The target is a MxaD family protein from Gammaproteobacteria.

Target sequence: MKKIRIEKQIKCSADSLWELFADVTRSDWVPFANEIVLENNVRTFKMDGVGEIKEKIIEKDQANKSLTYSVIKSPAPLNHHLAKVTVLEDNNFSKLVWTSEVEPDEFEKLISDGMKSSIEMIKKILE

Starting nanobody, numbered sequentially: QVQLQESGGGLVQAGGSLRLSCAASGSIVSGNNLGWYRQAPGKQRELVAAIALNGMLIYANSVKGRFTISRDNAANTVYLQMNSLKPEDTAVYYCNVEVVRKDEPKRRYWGQGTQVTVSS

In silico complex, binder last:
């Protein structure tokens, strides 16, 4: 199992950053993603070049601005995935803390690259 | 309005090479997601190669090692170098730009397509 942790300042309010993640069907910040459909706490979407992805929303904590989710179906044969986004205040800006657990280890780079690419889109939308 | 124009398609024998170009109207090649897609007769359009806005490269498994996506930001042009072409690469190839702007919906723009035909 590999653990990924990315911490980045986003030059927007913590409320704005949290709103982006709290709307679990919002797809504008996901590279090459099509419309996200939510059913029974599972969000489903297609990423071009990757395929269909299903993610279970495990916990949405409005008070602590955290979202916990897991990829439960993907073209990459993941044995385990658990991710958490936490939005913190950073003076007048925000700090994104984004973690993932990935099994098998060979998919660490795939997940990490996707997270990094999404962060650049988030900055373009919110900053 | 964004306009994309593909060129460089044509007929080529198996094992040959082609270079596709996609000229964009306006300065949208820099700072956006870029893709080449293809659609063979009777098949769904599929991503072939892409450059994410952070520079990450994505290739379909069927073209890895044979195709190379690149860009020229100054020329507002996206390229697809296609080497070791096979008959199964026969398709209409489409350029795509995925534009993200502050406080706006994500927008996807498509070119008209260019035919690539690979003879055995």
């Amino acid at each position: 199992m590999k653990k990924i942790r990315i911490e980045k300042q986003i030059k927007c309010s913590a409320d704005s950053l949290w709103e982006l993640f709290a709307d679990v069907t919002r797809s504008d910040w996901v590279p090459f993603a099509n419309e996200i459909v939510l059913e029974n706490n599972v969000r489903t979407f297609k990423m071009d070049g990757v395929g269909e992805i299903k993610e279970k929303i495990i916990e949405k904590d409005q008070a602590n601005k955290s979202l916990t989710y897991s990829v439960i179906k993907s073209p990459a044969p993941l044995n385990h995935h658990l991710a958490k986004v936490t939005v913190l205040e950073d003076n007048n800006f925000s700090k994104l803390v984004w973690t993932s657990e990935v099994e098998p280890d060979e998919f660490e780079k795939l997940i990490s690259d996707g997270m990094k690419s999404s962060i650049e889109m988030i900055k373009k939308i919110l900053e | 309005q964004v306009q994309l124009q593909e060129s460089g398609g044509g007929l080529v024998q198996a094992g040959g090479s082609l270079r596709l170009s996609c000229a964009a109207s306006g300065s949208i090649v820099s700072g956006n997601n870029l893709g080449w897609y293809r659609q063979a007769p009777g098949k769904q359009r599929e991503l072939v190669a892409a450059i994410a806005l952070n520079g990450m490269l994505i290739y379909a498994n069927s073209v890895k090692g044979r195709f190379t996506i690149s860009r020229d930001n100054a020329a507002n042009t996206v390229y697809l170098q296609m080497n070791s072409l096979k008959p199964e690469d026969t398709a209409v190839y489409y350029c795509n730009v995925e534009v993200v702007r502050k406080d706006e919906p994500k927008r996807r723009y498509w070119g008209q397509g260019t035919q690539v035909t690979v003879s055995s």

Every structure and binding outcome here is a computed prediction, and none was measured.

Problem: Binder N33, in CDR1, rests against target F32. What does N33L do?

Solution: Predicted affinity decreases. Leucine also reaches target P31 and M121, but binder E98 and K106 lose their hydrogen bonds to the target backbone at F32 and V30, respectively, and binder N54 leaves target E120. These losses probably outweigh the added packing.

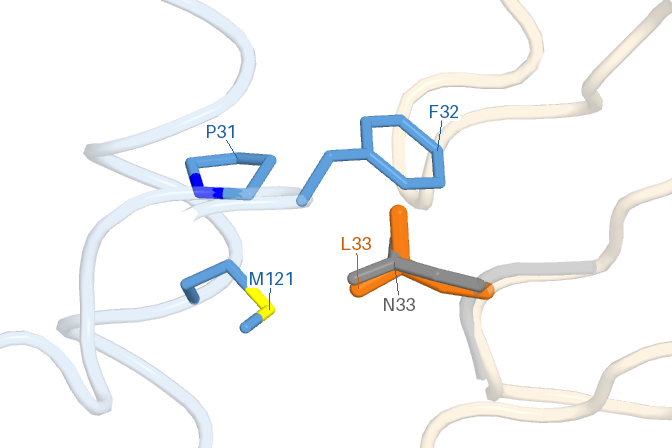
N33L near target P31, F32 and M121, with the old side chain gray, the new one orange and target residues blue. Throughout, dashed lines are the polar contacts of just the one model drawn; the description keeps to bonds found in a majority of the models.

Problem: N33D puts a negative charge at the same contact with target F32. How does it fare?

Solution: It is a poorer predicted binder. Aspartate still touches F32, and CDR2 gains contacts, but the same hydrogen bonds and E120 contact disappear. Matching asparagine's shape seems insufficient.

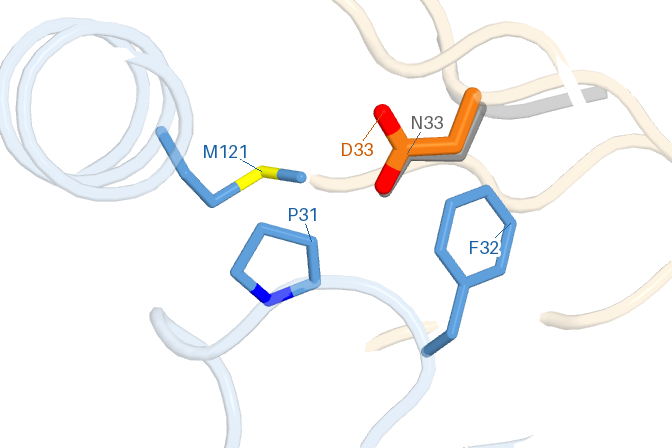
N33D near target P31, F32 and M121.

Problem: What if N33V sets a small, branched hydrophobic group against target F32?

Solution: The swap is expected to reduce affinity. Valine keeps that contact and binder L53 reaches target K124, yet the same E98 and K106 bonds vanish. Asparagine may help position these binder residues.

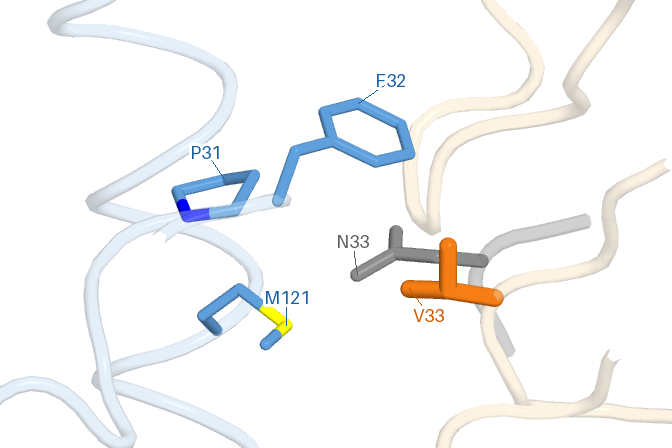
N33V beside target P31, F32 and M121.

Problem: Binder A50, in CDR2, also touches target F32. What follows from A50F?

Solution: Predicted affinity decreases. The ring meets F32 and finds no new partner. Crowding is possible, but the contacts do not explain the result.

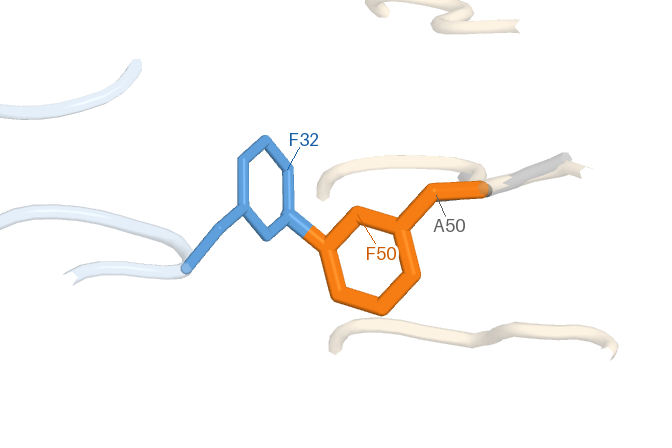
A50F beside target F32.

Problem: Binder R108, in CDR3, hydrogen-bonds to target N34 and forms a salt bridge with target D48. What does R108G do?

Solution: This design is a poorer predicted binder. Glycine has no side chain to make either interaction, and binder E98 and K106 lose bonds to the target backbone at F32 and A33. A new contact between binder I58 and target G49 apparently cannot compensate.

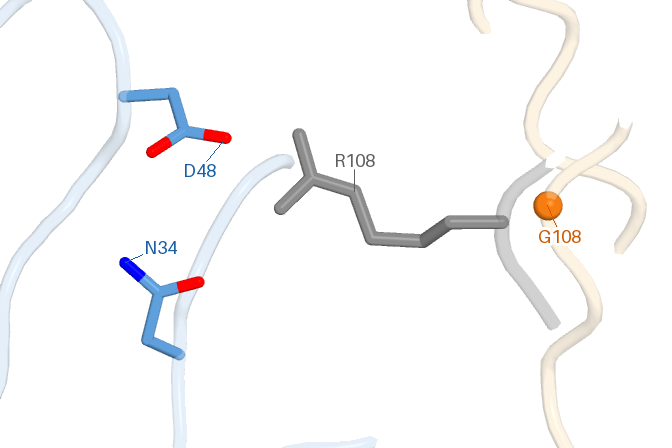
R108G with target N34 and D48.

Problem: Binder M56, in CDR2, lies against target D113. How does M56L compare with the baseline, still the starting sequence?

Solution: Predicted affinity increases, and M56L enters the baseline. Leucine touches the same residue, so the contacts offer no explanation. Its less flexible side chain may cost less to hold in place.

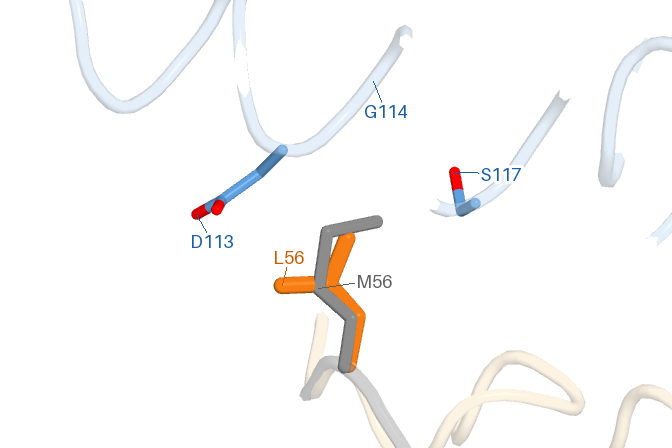
M56L near target D113, G114 and S117.

Problem: Binder V100, in CDR3, touches target K124 and I125, and its backbone hydrogen-bonds to K124. What does V100I change?

Solution: Predicted affinity stays about the same, so valine remains. Isoleucine adds contact with target M121 but lacks the hydrogen bond, perhaps an even trade.

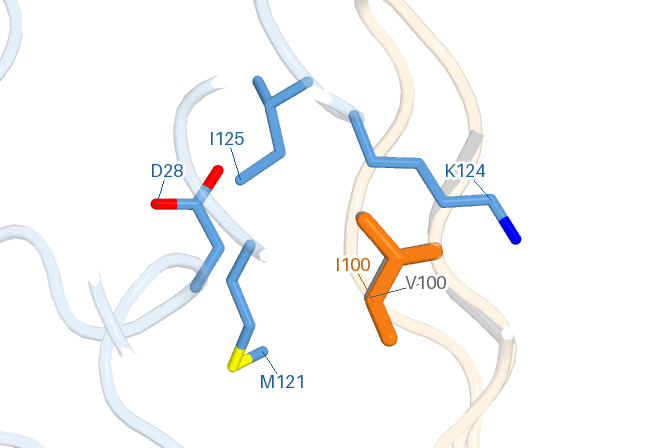
V100I among target D28, M121, K124 and I125.

Problem: V100E replaces that valine beside target K124 and I125 with an acid. What happens?

Solution: Predicted affinity decreases sharply. Glutamate comes close to target D28, and repulsion between like charges probably outweighs any attraction to K124. Binder K102 also loses its backbone bond with target K124 and its contact with target E127.

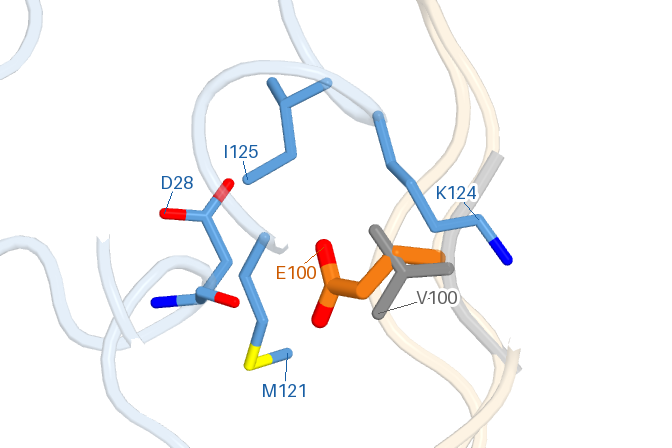
V100E among target D28, M121, K124 and I125.

Problem: Binder N54, in CDR2, leans on S117 and E120 in a target helix. What is the effect of N54D?

Solution: The swap is expected to enhance affinity, making M56L+N54D the baseline. Aspartate keeps these contacts and adds a hydrogen bond to S117. A carboxylate is a good acceptor for a serine hydroxyl, which may outweigh having acidic E120 nearby.

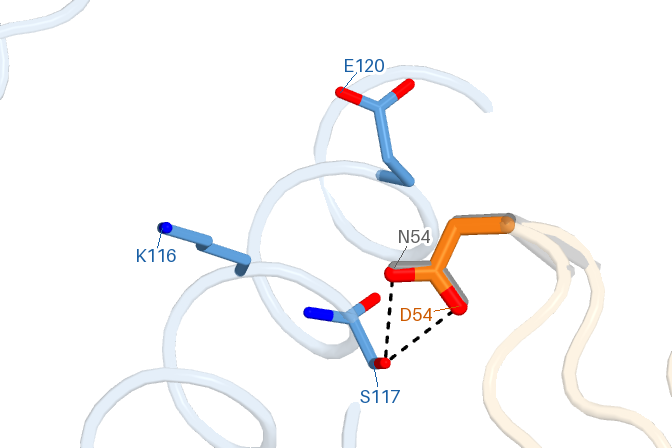
N54D near target K116, S117 and E120.

Problem: In this baseline, binder V100 touches target M121 and I125 and bonds through its backbone to target K124. How does V100I fare here?

Solution: Predicted affinity is essentially unchanged, and the swap is not kept. Isoleucine lies against M121, K124 and I125 without the hydrogen bond. The site seems to accept the extra carbon without rewarding it.

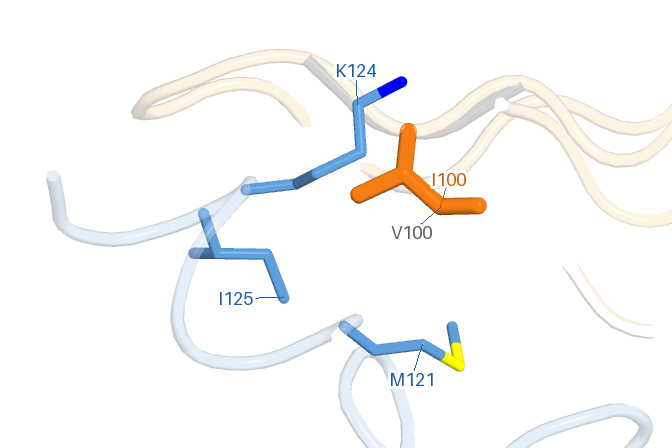
V100I with target M121, K124 and I125.

Problem: Binder L34, in CDR1, only grazes target F32. What does L34I do?

Solution: The design is a comparable predicted binder, and the baseline stands. Isoleucine is just as marginal a partner for F32, which probably explains the lack of effect.

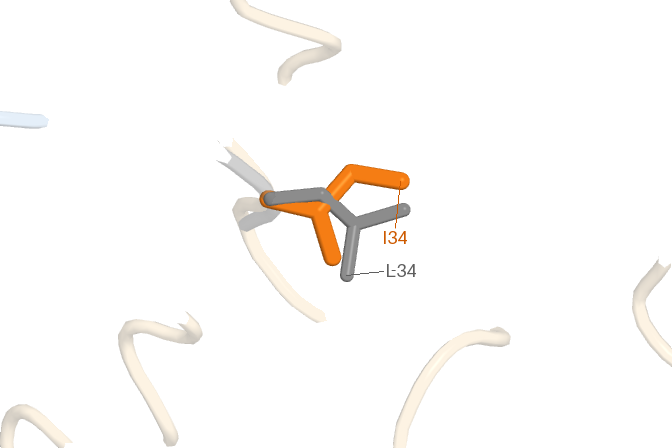
L34I, with no target residue close enough to draw.

Problem: N33T exchanges the binder amide against target F32 for a side chain with a hydroxyl. What results?

Solution: Predicted affinity decreases. Threonine still meets F32, but binder E98 and K106 lose their bonds to the target backbone at F32 and V30. Every replacement tried here shares that loss, suggesting that asparagine supports the network in a way that polarity alone cannot.

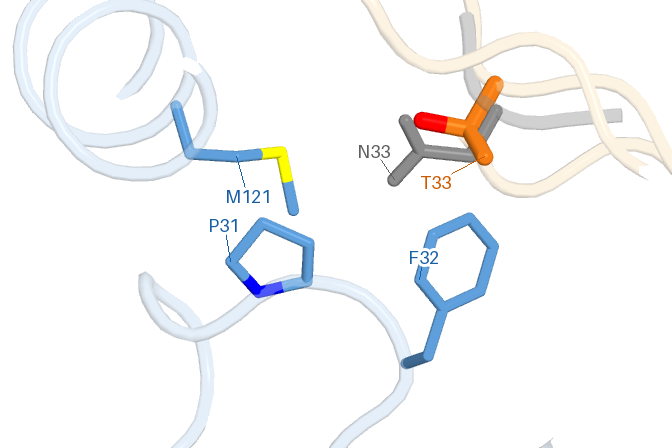
N33T near target P31, F32 and M121.

Problem: Binder K102, in CDR3, touches target I125 and E127 and pairs backbone to backbone with target K124. How does K102Y compare?

Solution: Predicted affinity holds roughly level, and lysine stays. Tyrosine trades target I125 for L126 while keeping the E127 contact and the backbone bond. That bond needs no particular side chain, which may explain the tolerance.

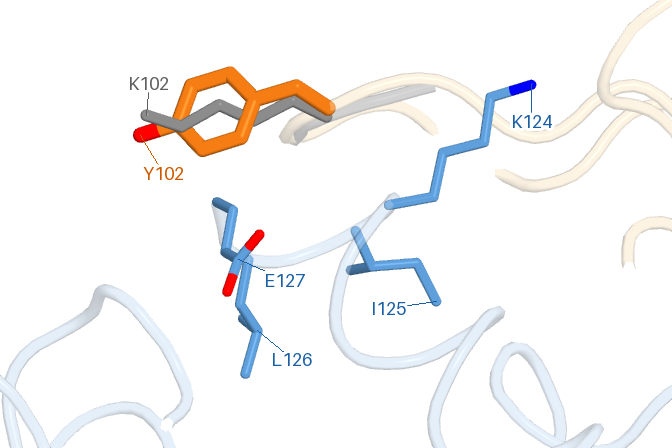
K102Y beside target K124, I125, L126 and E127.

Problem: Binder P105, in CDR3, makes no lasting contact with the target. What does P105G do?

Solution: This design is a better predicted binder and becomes the baseline. Glycine only brushes target D28 and I125, but its neighbors' contacts change. Binder K102 leaves I125 and hydrogen-bonds to the backbone of target E127, while binder K106 reaches target M121. Removing proline's rigid ring probably lets the loop settle more favorably.

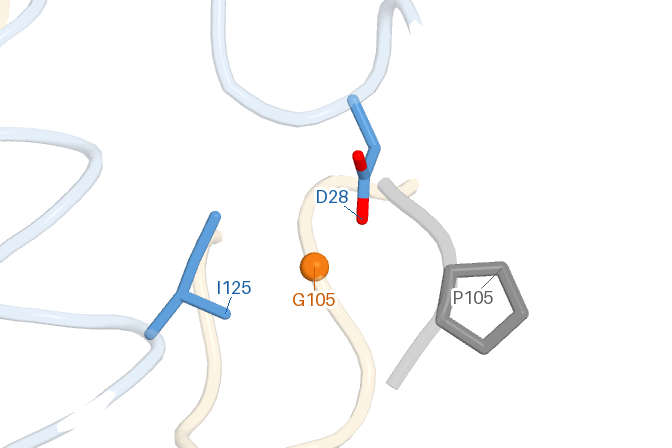
P105G near target D28 and I125, with the old binder laid onto the new pose.

Problem: With glycine in the loop, binder V100 sits against target M121, K124 and I125. What does V100E do in this setting?

Solution: It is expected to reduce affinity greatly and is discarded. Glutamate again approaches target D28. Binder K102 loses its hydrogen bonds to target K124 and E127, and binder E98 no longer rests against target F32. The altered loop apparently cannot relieve the charge conflict.

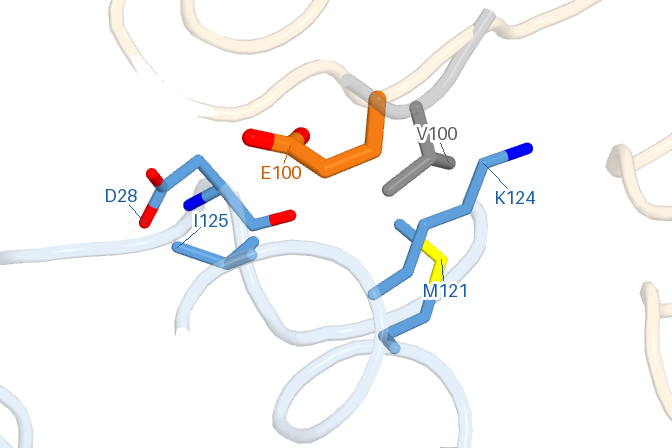
V100E near target D28, M121, K124 and I125.

The best design overall is N54D+M56L+P105G, a far better predicted binder than the start, with a confidently modelled interface.

Final sequence: QVQLQESGGGLVQAGGSLRLSCAASGSIVSGNNLGWYRQAPGKQRELVAAIALDGLLIYANSVKGRFTISRDNAANTVYLQMNSLKPEDTAVYYCNVEVVRKDEGKRRYWGQGTQVTVSS

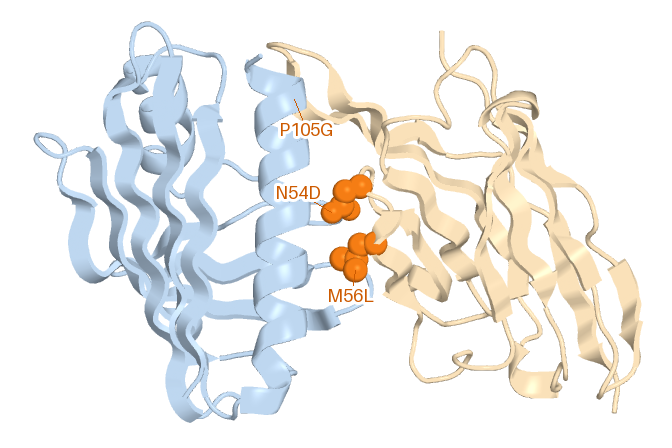
The final complex, with the target pale blue, the binder pale orange and the side chains changed by N54D+M56L+P105G as orange spheres.

The predictions favor a binder that grips both the target's F32 loop and the helical surface from D113 to I125. Binder N33, A50 and I58 gather around target F32, while binder E98 and K106 hydrogen-bond to that loop's backbone. Binder Y37 and R108 supply a hydrogen bond and a positive charge for target D48.

Along the helix, the favored binder residues are aspartate at 54 to bond with target S117, leucine at 56 against target D113, and valine or isoleucine at 100 against target M121 and I125. Binder G31, N32 and the K102 backbone hold target K124, and glycine is preferred to proline at binder position 105. In the binder, the predictions argue against replacing N33, putting a bulky ring at 50, removing the R108 side chain and, most strongly, placing an acid at 100 near target D28.